The target is a predicted nucleotidyltransferase, or possibly one domain of it: MSRIEQLNRELTRIVEVLIKEYQPEKIILFGSLATNQINEWSDIDLIVIKDTDKSFYERLEEVVKLAKPTIGTNIIVYIPKEIEEIKESMFYVEEILKKGKVIYERSKTMA

The starting antibody Fv, with VH and VL each numbered sequentially, is: VH: QVQLQESGPGLVKPSQTLSLTCSFSGFSGTYAYAEVGWIRQPSGKGLEWLAYINSVFPAVYNPSLKSRLTISKDTSKNQVSLKITSVTAADTAVYFCARTESTAYAYWGQGTLVTVSS VL: DIQMTQSTSSLSASVGDRVTITCRASQRIDNDLAWYQQKPGKAVKLLIYYASRLQSGVPSRFSGSGSGTDYTLTISSLQQEDFATYFCQQWYSDIRTFGQGTKLEIK

Modelled complex:
Amino acid sequence: MSRIEQLNRELTRIVEVLIKEYQPEKIILFGSLATNQINEWSDIDLIVIKDTDKSFYERLEEVVKLAKPTIGTNIIVYIPKEIEEIKESMFYVEEILKKGKVIYERSKTMA
Amino acid sequence: QVQLQESGPGLVKPSQTLSLTCSFSGFSGTYAYAEVGWIRQPSGKGLEWLAYINSVFPAVYNPSLKSRLTISKDTSKNQVSLKITSVTAADTAVYFCARTESTAYAYWGQGTLVTVSS
Amino acid sequence: DIQMTQSTSSLSASVGDRVTITCRASQRIDNDLAWYQQKPGKAVKLLIYYASRLQSGVPSRFSGSGSGTDYTLTISSLQQEDFATYFCQQWYSDIRTFGQGTKLEIK
Repeated sequence: MSRIEQLNRELTRIVEVLIKEYQPEKIILFGSLATNQINEWSDIDLIVIKDTDKSFYERLEEVVKLAKPTIGTNIIVYIPKEIEEIKESMFYVEEILKKGKVIYERSKTMA
Repeated sequence: QVQLQESGPGLVKPSQTLSLTCSFSGFSGTYAYAEVGWIRQPSGKGLEWLAYINSVFPAVYNPSLKSRLTISKDTSKNQVSLKITSVTAADTAVYFCARTESTAYAYWGQGTLVTVSS
Repeated sequence: DIQMTQSTSSLSASVGDRVTITCRASQRIDNDLAWYQQKPGKAVKLLIYYASRLQSGVPSRFSGSGSGTDYTLTISSLQQEDFATYFCQQWYSDIRTFGQGTKLEIK
């Protein structure tokens, strides 16, 4: 199985588990997968946006326990308030806004 | 609710390019990782998988047809297109598009017949 | 690519029968297998994914089993609406190959 094939399978599995079990508002892919610069060292890099009262470390622990990654996977879980605080940062602008791909976003409307 | 609809030319002459479009609606939210595939079925025969695409990874093609196939996605129009170049009578079939929910094609169009005839 | 073989192309049965349809992969596929139903004039319908998981809205008389290279679709008590052609498809490889199909006919 090729590296691209492995990454496709694992990304799909993780995203489906998180949608079903964690129910985030949005999932954004970033890093080498988002820019199609895939090699044998590529990791899955995800931003998960979830409105929750849990601490940063509690969110990370919960998500990692659900996803159970089998390939190198980096997950950052932000709450919407935290996005407002970082949205002008170099990291967010360059890696998330410019290069990131929104791969899941929950519908905001009833119809 | 969820709907897929194939659109195609009906009749194509040999050596021409066959162009197909899959339009989909009724999906809520953004699912860039979801796969859309094309499958064909000649009259009285089985299903032959042709290609798939999602918005994250490069398209994948049936190796026996790869040199003649191009699949592309237009997310602004909720459409996936398939082109087959240099068609022959062997390409006469009903063409289906389908979309995943999990690791299987959960949603299928009704199919569109394409006849290759001189 | 991975070849999928449905050794029986046609099978006759009566309403109420228990029916099994088999599918063999040319290599191990780790339960990455789907079953579909096709009736003339109707859209193809997903029955089973991941070898044994029943798709929403599919009657409980349908079940899937198997592992490795050998997989089975079972209909526990055949109904009139179940006469159709059944296809397996592997999802282990990016090349999403189908079996040839098994037509289930009225005896």

Every structure and binding outcome here is a computed prediction, and nothing has been measured.

## VH Phe57Ser

VH Phe57, in CDR-H2, nestles against target Leu7, Asn8, Leu11, Leu33 and Ile38. If Phe57Ser were the only change, would binding stay the same? No, it is predicted to decrease.

The mutant has no reliable modelled pose. A small polar serine probably cannot fill this mostly hydrophobic pocket. The starting design remains the baseline, the best design so far, on which the next mutant is built.

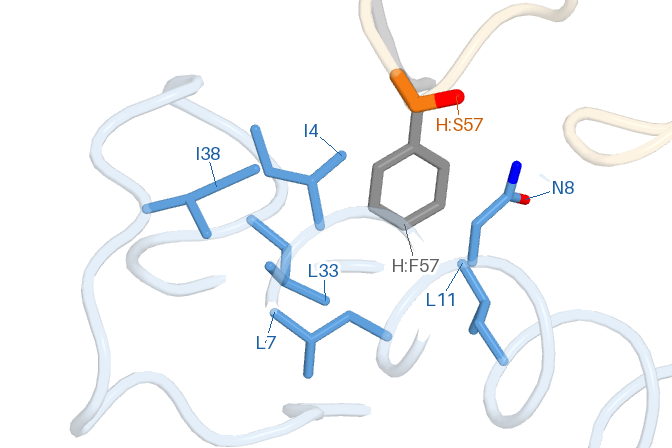
VH Phe57Ser overlaid on the starting pose, with the old side chain gray, the new one orange, and target residues including Leu7, Leu11, Leu33 and Ile38 blue. Throughout, dashed lines are the polar contacts of just the one model drawn; the description keeps to bonds found in a majority of the models.

## VH Tyr33Asn

VH Tyr33, in CDR-H1, lies along a target helix at Thr12, Val15, Glu16 and Ile19. What should we expect from Tyr33Asn? Probably improved binding.

The asparagine only grazes target Leu11, Thr12 and Ile103, but nearby VH Tyr31 now settles against target Val15 and Glu16. Removing one ring may give the other a better seat on the helix. Tyr33Asn joins the baseline.

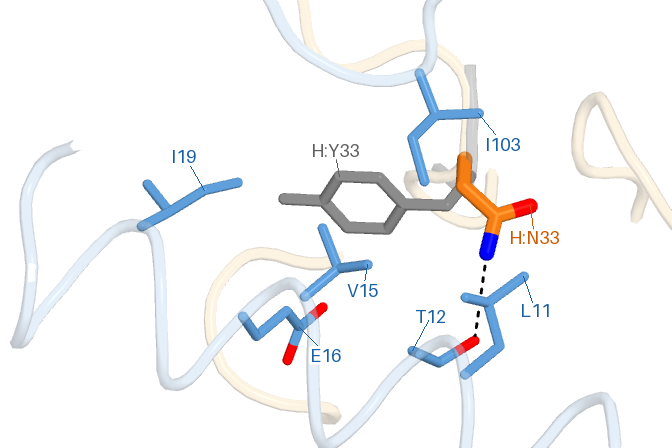
VH Tyr33Asn beside target Thr12, Val15, Glu16 and Ile19.

## VH Phe57Leu + VL Asp94Tyr

VH Phe57 fills the hydrophobic pocket, while VL Asp94, in CDR-L3, touches target Glu5 and hydrogen-bonds to it through the backbone. Would skipping Phe57Leu + Asp94Tyr mean missing a better binder? No, predicted binding falls sharply.

No dependable pose emerges. Leucine may underfill the pocket and tyrosine may crowd its neighbors, but this pair cannot separate the two effects.

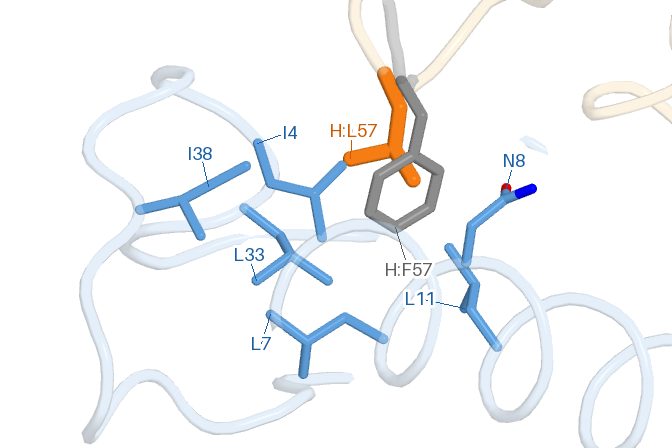
VH Phe57Leu among target Leu7, Leu11, Leu33 and Ile38.

## VH Thr30Ile

VH Thr30 makes a backbone-to-backbone hydrogen bond with Glu105 on a target strand. Say we introduce Thr30Ile: gain, loss or no real change? A large predicted loss.

The mutant cannot be placed with confidence, and a backbone bond alone does not explain why. Isoleucine's extra bulk and missing hydroxyl may disturb how CDR-H1 meets the strand.

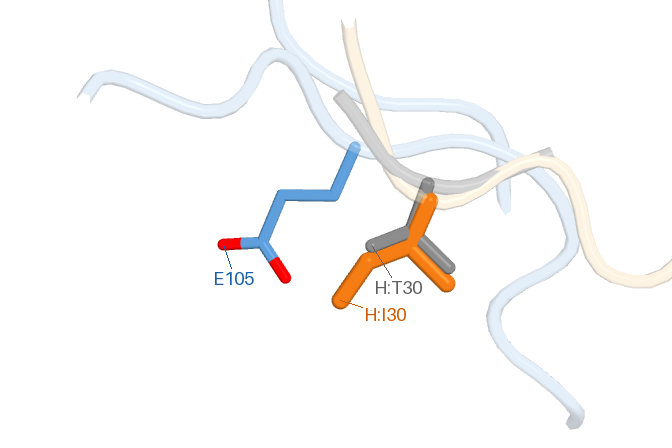
VH Thr30Ile next to target Glu105.

## VH Pro58Asn

VH Pro58 makes only glancing contact with target Ile4. If the binder carried Pro58Asn, would binding get stronger? No, it is predicted to become much weaker.

There is no trustworthy pose to inspect. Proline restricts the backbone, so its value may lie in shaping CDR-H2 and holding neighboring VH Phe57 in the pocket.

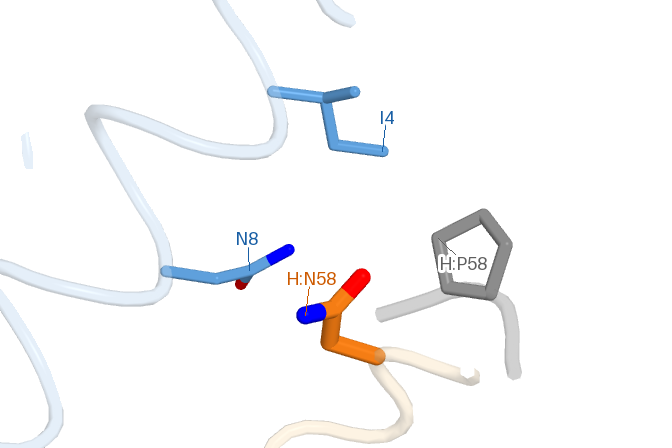
VH Pro58Asn near target Ile4 and Asn8.

## VH Thr103Phe

VH Thr103, in CDR-H3, hydrogen-bonds through its backbone to target Glu16. With Thr103Phe as the only difference, would binding remain the same? No, it is predicted to increase.

The ring rests against target Arg9, Thr12 and Arg13, while VL Tyr92 loses its contact with target Met1 and its backbone bond to target Arg9. Arginines have hydrocarbon stems that suit an aromatic neighbor, and covering them probably outweighs those losses. Thr103Phe is carried forward.

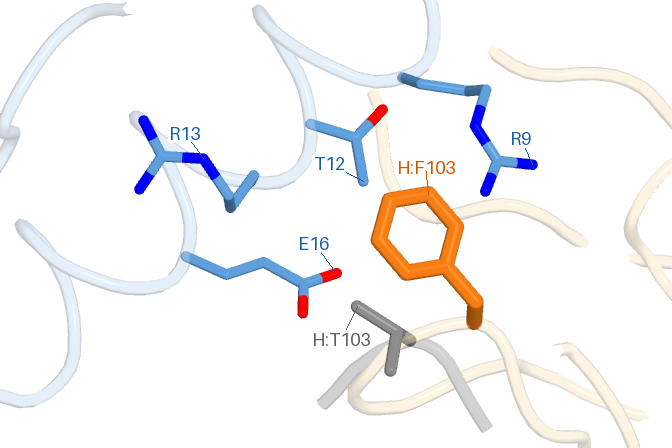
VH Thr103Phe with target Arg9, Thr12, Arg13 and Glu16.

## VL Asp94Tyr

VL Asp94 bonds through its backbone to target Glu5, putting two negative charges close together. What is the expected outcome of Asp94Tyr alone? Probably much poorer binding.

The mutant yields no convincing pose. Any relief from charge repulsion is apparently outweighed, perhaps because the large ring does not fit beside the start of the target helix.

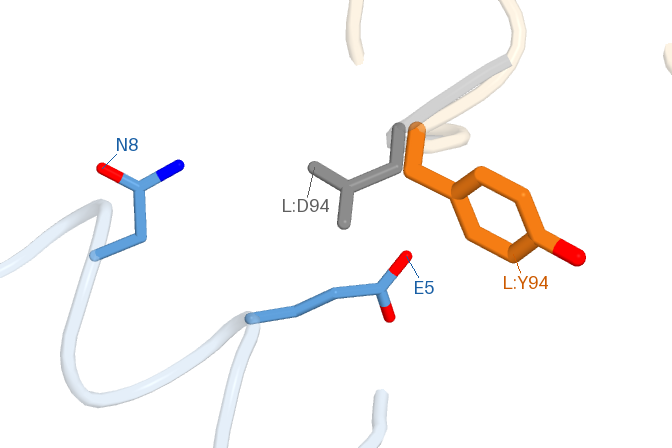
VL Asp94Tyr beside target Glu5 and Asn8.

## VH Ser28Thr + VL Asp94Asn

VH Ser28 pairs its backbone with that of target Ser107, and VL Asp94 sits against target Glu5. Would leaving out Ser28Thr + Asp94Asn cost us a better binder? No, predicted binding declines.

The threonine adds a hydrogen bond to target Ser107, and the asparagine holds target Glu5 without the repulsion. Elsewhere, VH Asn33 gains a bond to target Thr12, while VH Tyr52 loses its bond to target Asn8. That loss may matter, but these mostly favorable-looking contacts do not explain the decline, and neither substitution can be singled out.

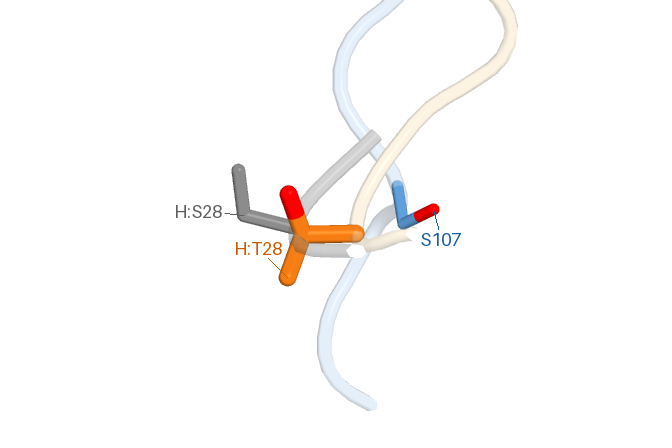
VH Ser28Thr next to target Ser107.

## VH Phe103Tyr

VH Phe103 covers target Arg9, Thr12 and Arg13. Suppose we add a hydroxyl with Phe103Tyr: gain, loss or little change? A predicted loss.

Tyrosine hydrogen-bonds to the backbone of target Arg9 and still touches Arg9 and Thr12, but gives up Arg13. The new bond may come at the price of a less favorable ring position.

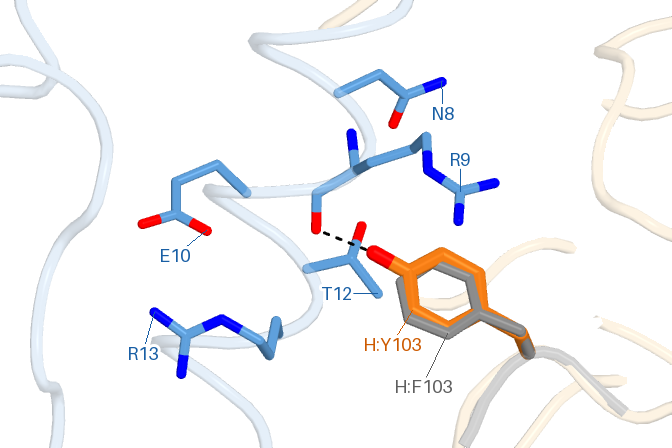
VH Phe103Tyr with target Arg9, Thr12 and Arg13.

## VH Thr30Val + VH Ser55Ile

Both original residues bond through their backbones, VH Thr30 to target Glu105 and VH Ser55 to target Lys101. Would Thr30Val + Ser55Ile strengthen binding? Yes, it is predicted to get stronger.

Both bonds persist. The only new contact brings VL Arg96 near the similarly charged target Arg9, which hardly explains a gain. This mutant alone cannot assign credit, and both substitutions enter the baseline.

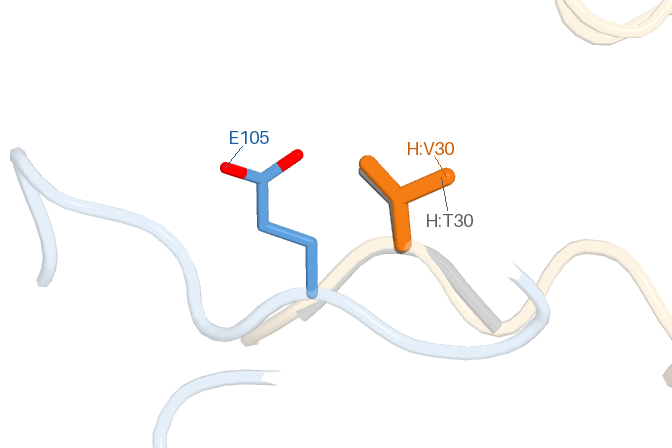
VH Thr30Val next to target Glu105.

## VH Phe57Tyr

In the current baseline, VH Phe57 contacts target Ile4, Leu7, Asn8, Leu11, Leu33 and Ile38. Would binding hold steady with Phe57Tyr as the sole change? No, it is predicted to drop steeply.

The tyrosine lies against target Ile4, Glu5 and Asn8, away from the leucines and Ile38. Burying a hydroxyl without a partner is costly, which probably keeps the ring out of the pocket.

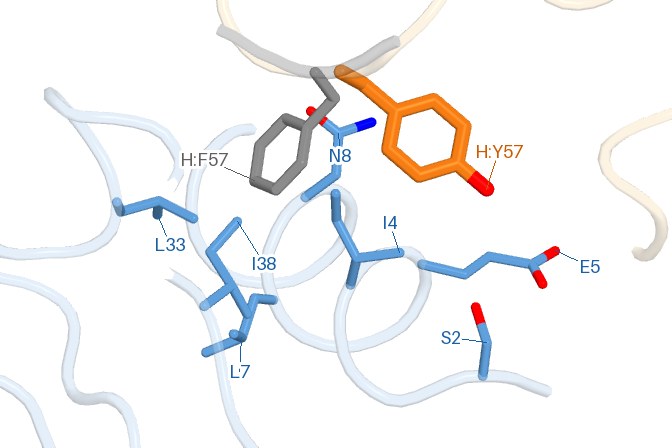
VH Phe57Tyr among target Ile4, Glu5, Leu7, Asn8, Leu33 and Ile38.

## VH Val30Thr

VH Val30 pairs its backbone with that of target Glu105. What should we expect when Val30Thr restores the original residue? Probably better binding.

The backbone bond stays, and VH Ile55 now leans on target Ile103. Threonine and valine have similar shapes, so this position seems to prefer a hydroxyl. The reversion is kept. This baseline differs from the one before the paired substitution only by VH Ser55Ile, which isolates that change as a predicted gain, plausibly from hydrophobic contact with the strand.

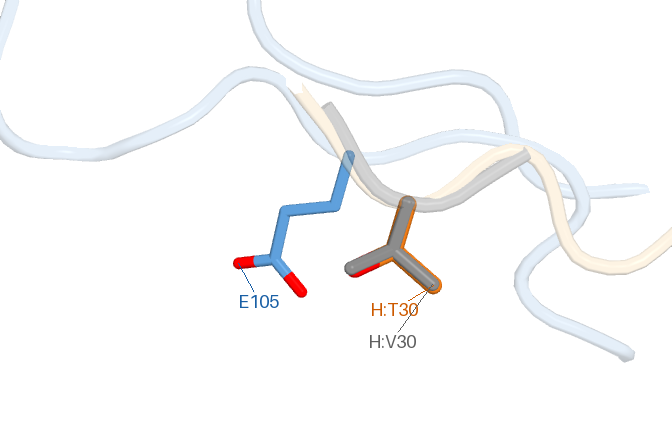
VH Val30Thr next to target Glu105.

## VH Tyr31Phe

VH Tyr31 touches target Val15, Glu16, Ile19 and Ile103, and hydrogen-bonds to Glu16. Would passing over Tyr31Phe mean missing an improvement? No, predicted binding is far weaker.

Phenylalanine stays on the helix but loses the hydrogen bond and the contact with target Ile103, which VH Asn33 also gives up. A new salt bridge from VH Glu101 to target Lys20 does not compensate. The hydroxyl probably anchors the ring between helix and strand.

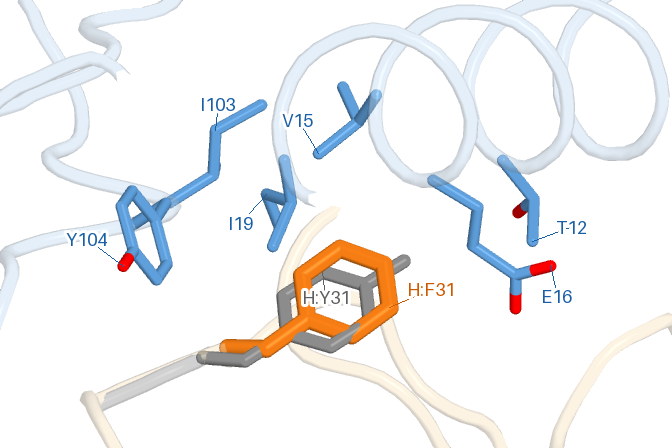
VH Tyr31Phe with target Val15, Glu16, Ile19 and Ile103.

## VH Phe103Ser

VH Phe103 lies across target Arg9, Thr12 and Arg13. Say we make Phe103Ser: gain, loss or no real change? The prediction is a loss.

Serine makes no lasting contact with the target. It is probably too short to cover the helix surface that the ring reaches.

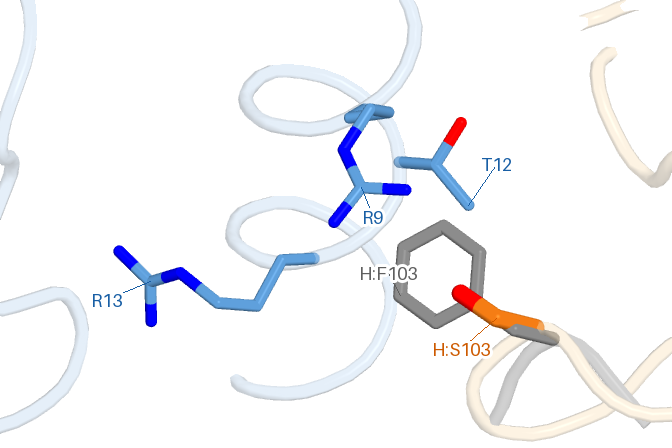
VH Phe103Ser with target Arg9, Thr12 and Arg13.

## VH Tyr31Trp + VH Phe57Val

VH Tyr31 bridges the target's helix and strand while bonding to Glu16, and VH Phe57 occupies the pocket. Would a binder carrying Tyr31Trp + Phe57Val hold on more tightly? No, its predicted binding weakens greatly.

Tryptophan keeps the tyrosine's contacts and adds target Thr12 and Tyr104, but valine reaches only target Ile4 and Asn8. VH Tyr52 and VH Asn54 lose their bonds to target Asn8, while VH Asn33 gains one and leaves target Ile103. The vacated pocket is a plausible cause, though tryptophan's own effect is not isolated.

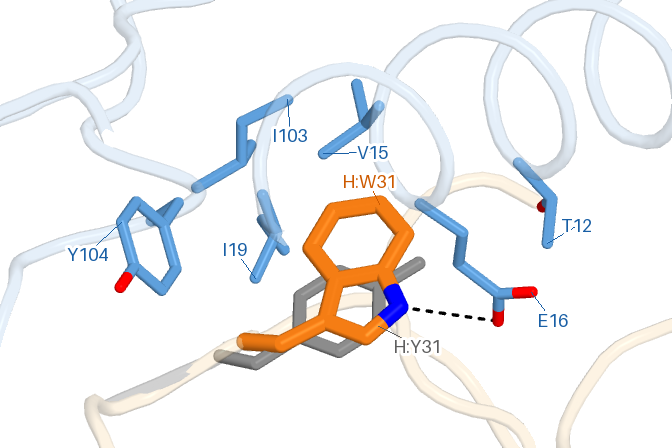
VH Tyr31Trp with target Thr12, Val15, Glu16, Ile19, Ile103 and Tyr104.

## VL Trp91Tyr + VL Asp94Glu

VL Trp91 and VL Asp94 make backbone hydrogen bonds to target Arg9 and Glu5, respectively. Would binding be unchanged by Trp91Tyr + Asp94Glu? No, it is predicted to decrease.

Tyrosine preserves the bond to target Arg9. Glutamate stays against the like-charged target Glu5 but loses the backbone bond. The bonds from VH Tyr31 to target Glu16 and from VH Tyr52 to target Asn8 also vanish, suggesting a shift across the interface that either substitution could cause.

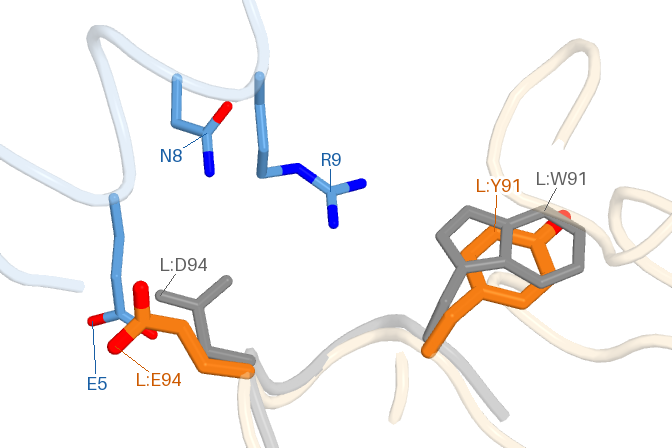
VL Trp91Tyr + VL Asp94Glu beside target Glu5, Asn8 and Arg9.

## VH Phe103Trp

VH Phe103 rests on target Arg9, Thr12 and Arg13. What is the expected effect of the larger ring in Phe103Trp? Probably greatly diminished binding.

Tryptophan touches target Arg9 and Thr12 but misses Arg13. VL Tyr92 regains its backbone bond to target Arg9, while VH Tyr31 loses its bond to target Glu16. The extra bulk may nudge the neighboring loops out of position.

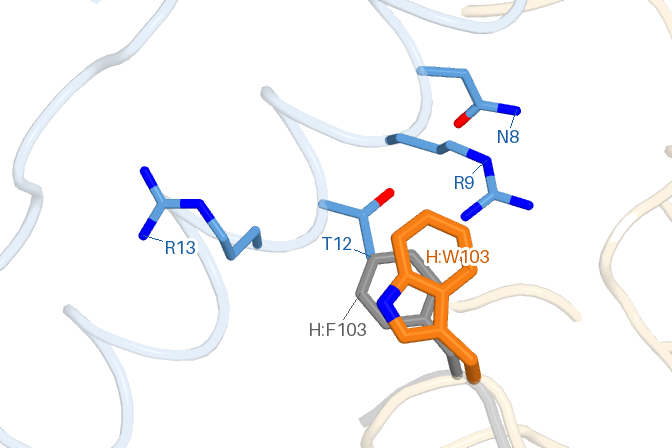
VH Phe103Trp with target Asn8, Arg9, Thr12 and Arg13.

## What this target wants

The best design in the series carries VH Tyr33Asn + VH Ser55Ile + VH Thr103Phe and is predicted to bind far better than the start, with a confidently modelled interface.

Its sequence is: VH: QVQLQESGPGLVKPSQTLSLTCSFSGFSGTYANAEVGWIRQPSGKGLEWLAYINIVFPAVYNPSLKSRLTISKDTSKNQVSLKITSVTAADTAVYFCARTESFAYAYWGQGTLVTVSS VL: DIQMTQSTSSLSASVGDRVTITCRASQRIDNDLAWYQQKPGKAVKLLIYYASRLQSGVPSRFSGSGSGTDYTLTISSLQQEDFATYFCQQWYSDIRTFGQGTKLEIK

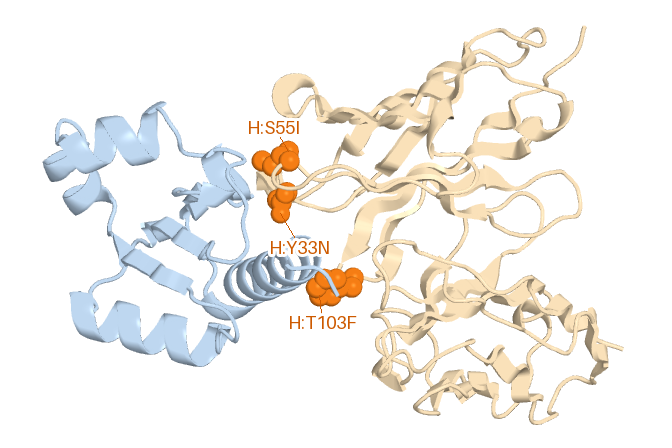
The final complex, with the target pale blue, the binder pale orange and the side chains that differ from the start as orange spheres.

The predictions favor aromatic residues closely matched to their sites. Phenylalanine suits VH 57, in the pocket lined by target Leu7, Leu11, Leu33 and Ile38. It also suits VH 103, spanning target Arg9, Thr12 and Arg13. VH 31 favors tyrosine, which combines hydrophobic contact with a bond to target Glu16.

Around these rings, the models prefer a compact asparagine at VH 33, a hydrophobic isoleucine at VH 55, proline at VH 58 and a small polar threonine at VH 30, where the backbone pairs with the target strand. The best design also retains the bonds from VH Tyr52 and VH Asn54 to target Asn8, the hydrophobic contacts of VH Val56, and a salt bridge from VL Asp32 to target Arg9.

The predictions argue against shrinking either phenylalanine or adding a hydroxyl to it, and against extra bulk at VH 30, VH 103 or VL 94. No mutant replacing VL Asp94 improves predicted binding, despite its closeness to target Glu5, although only tyrosine is tested there on its own.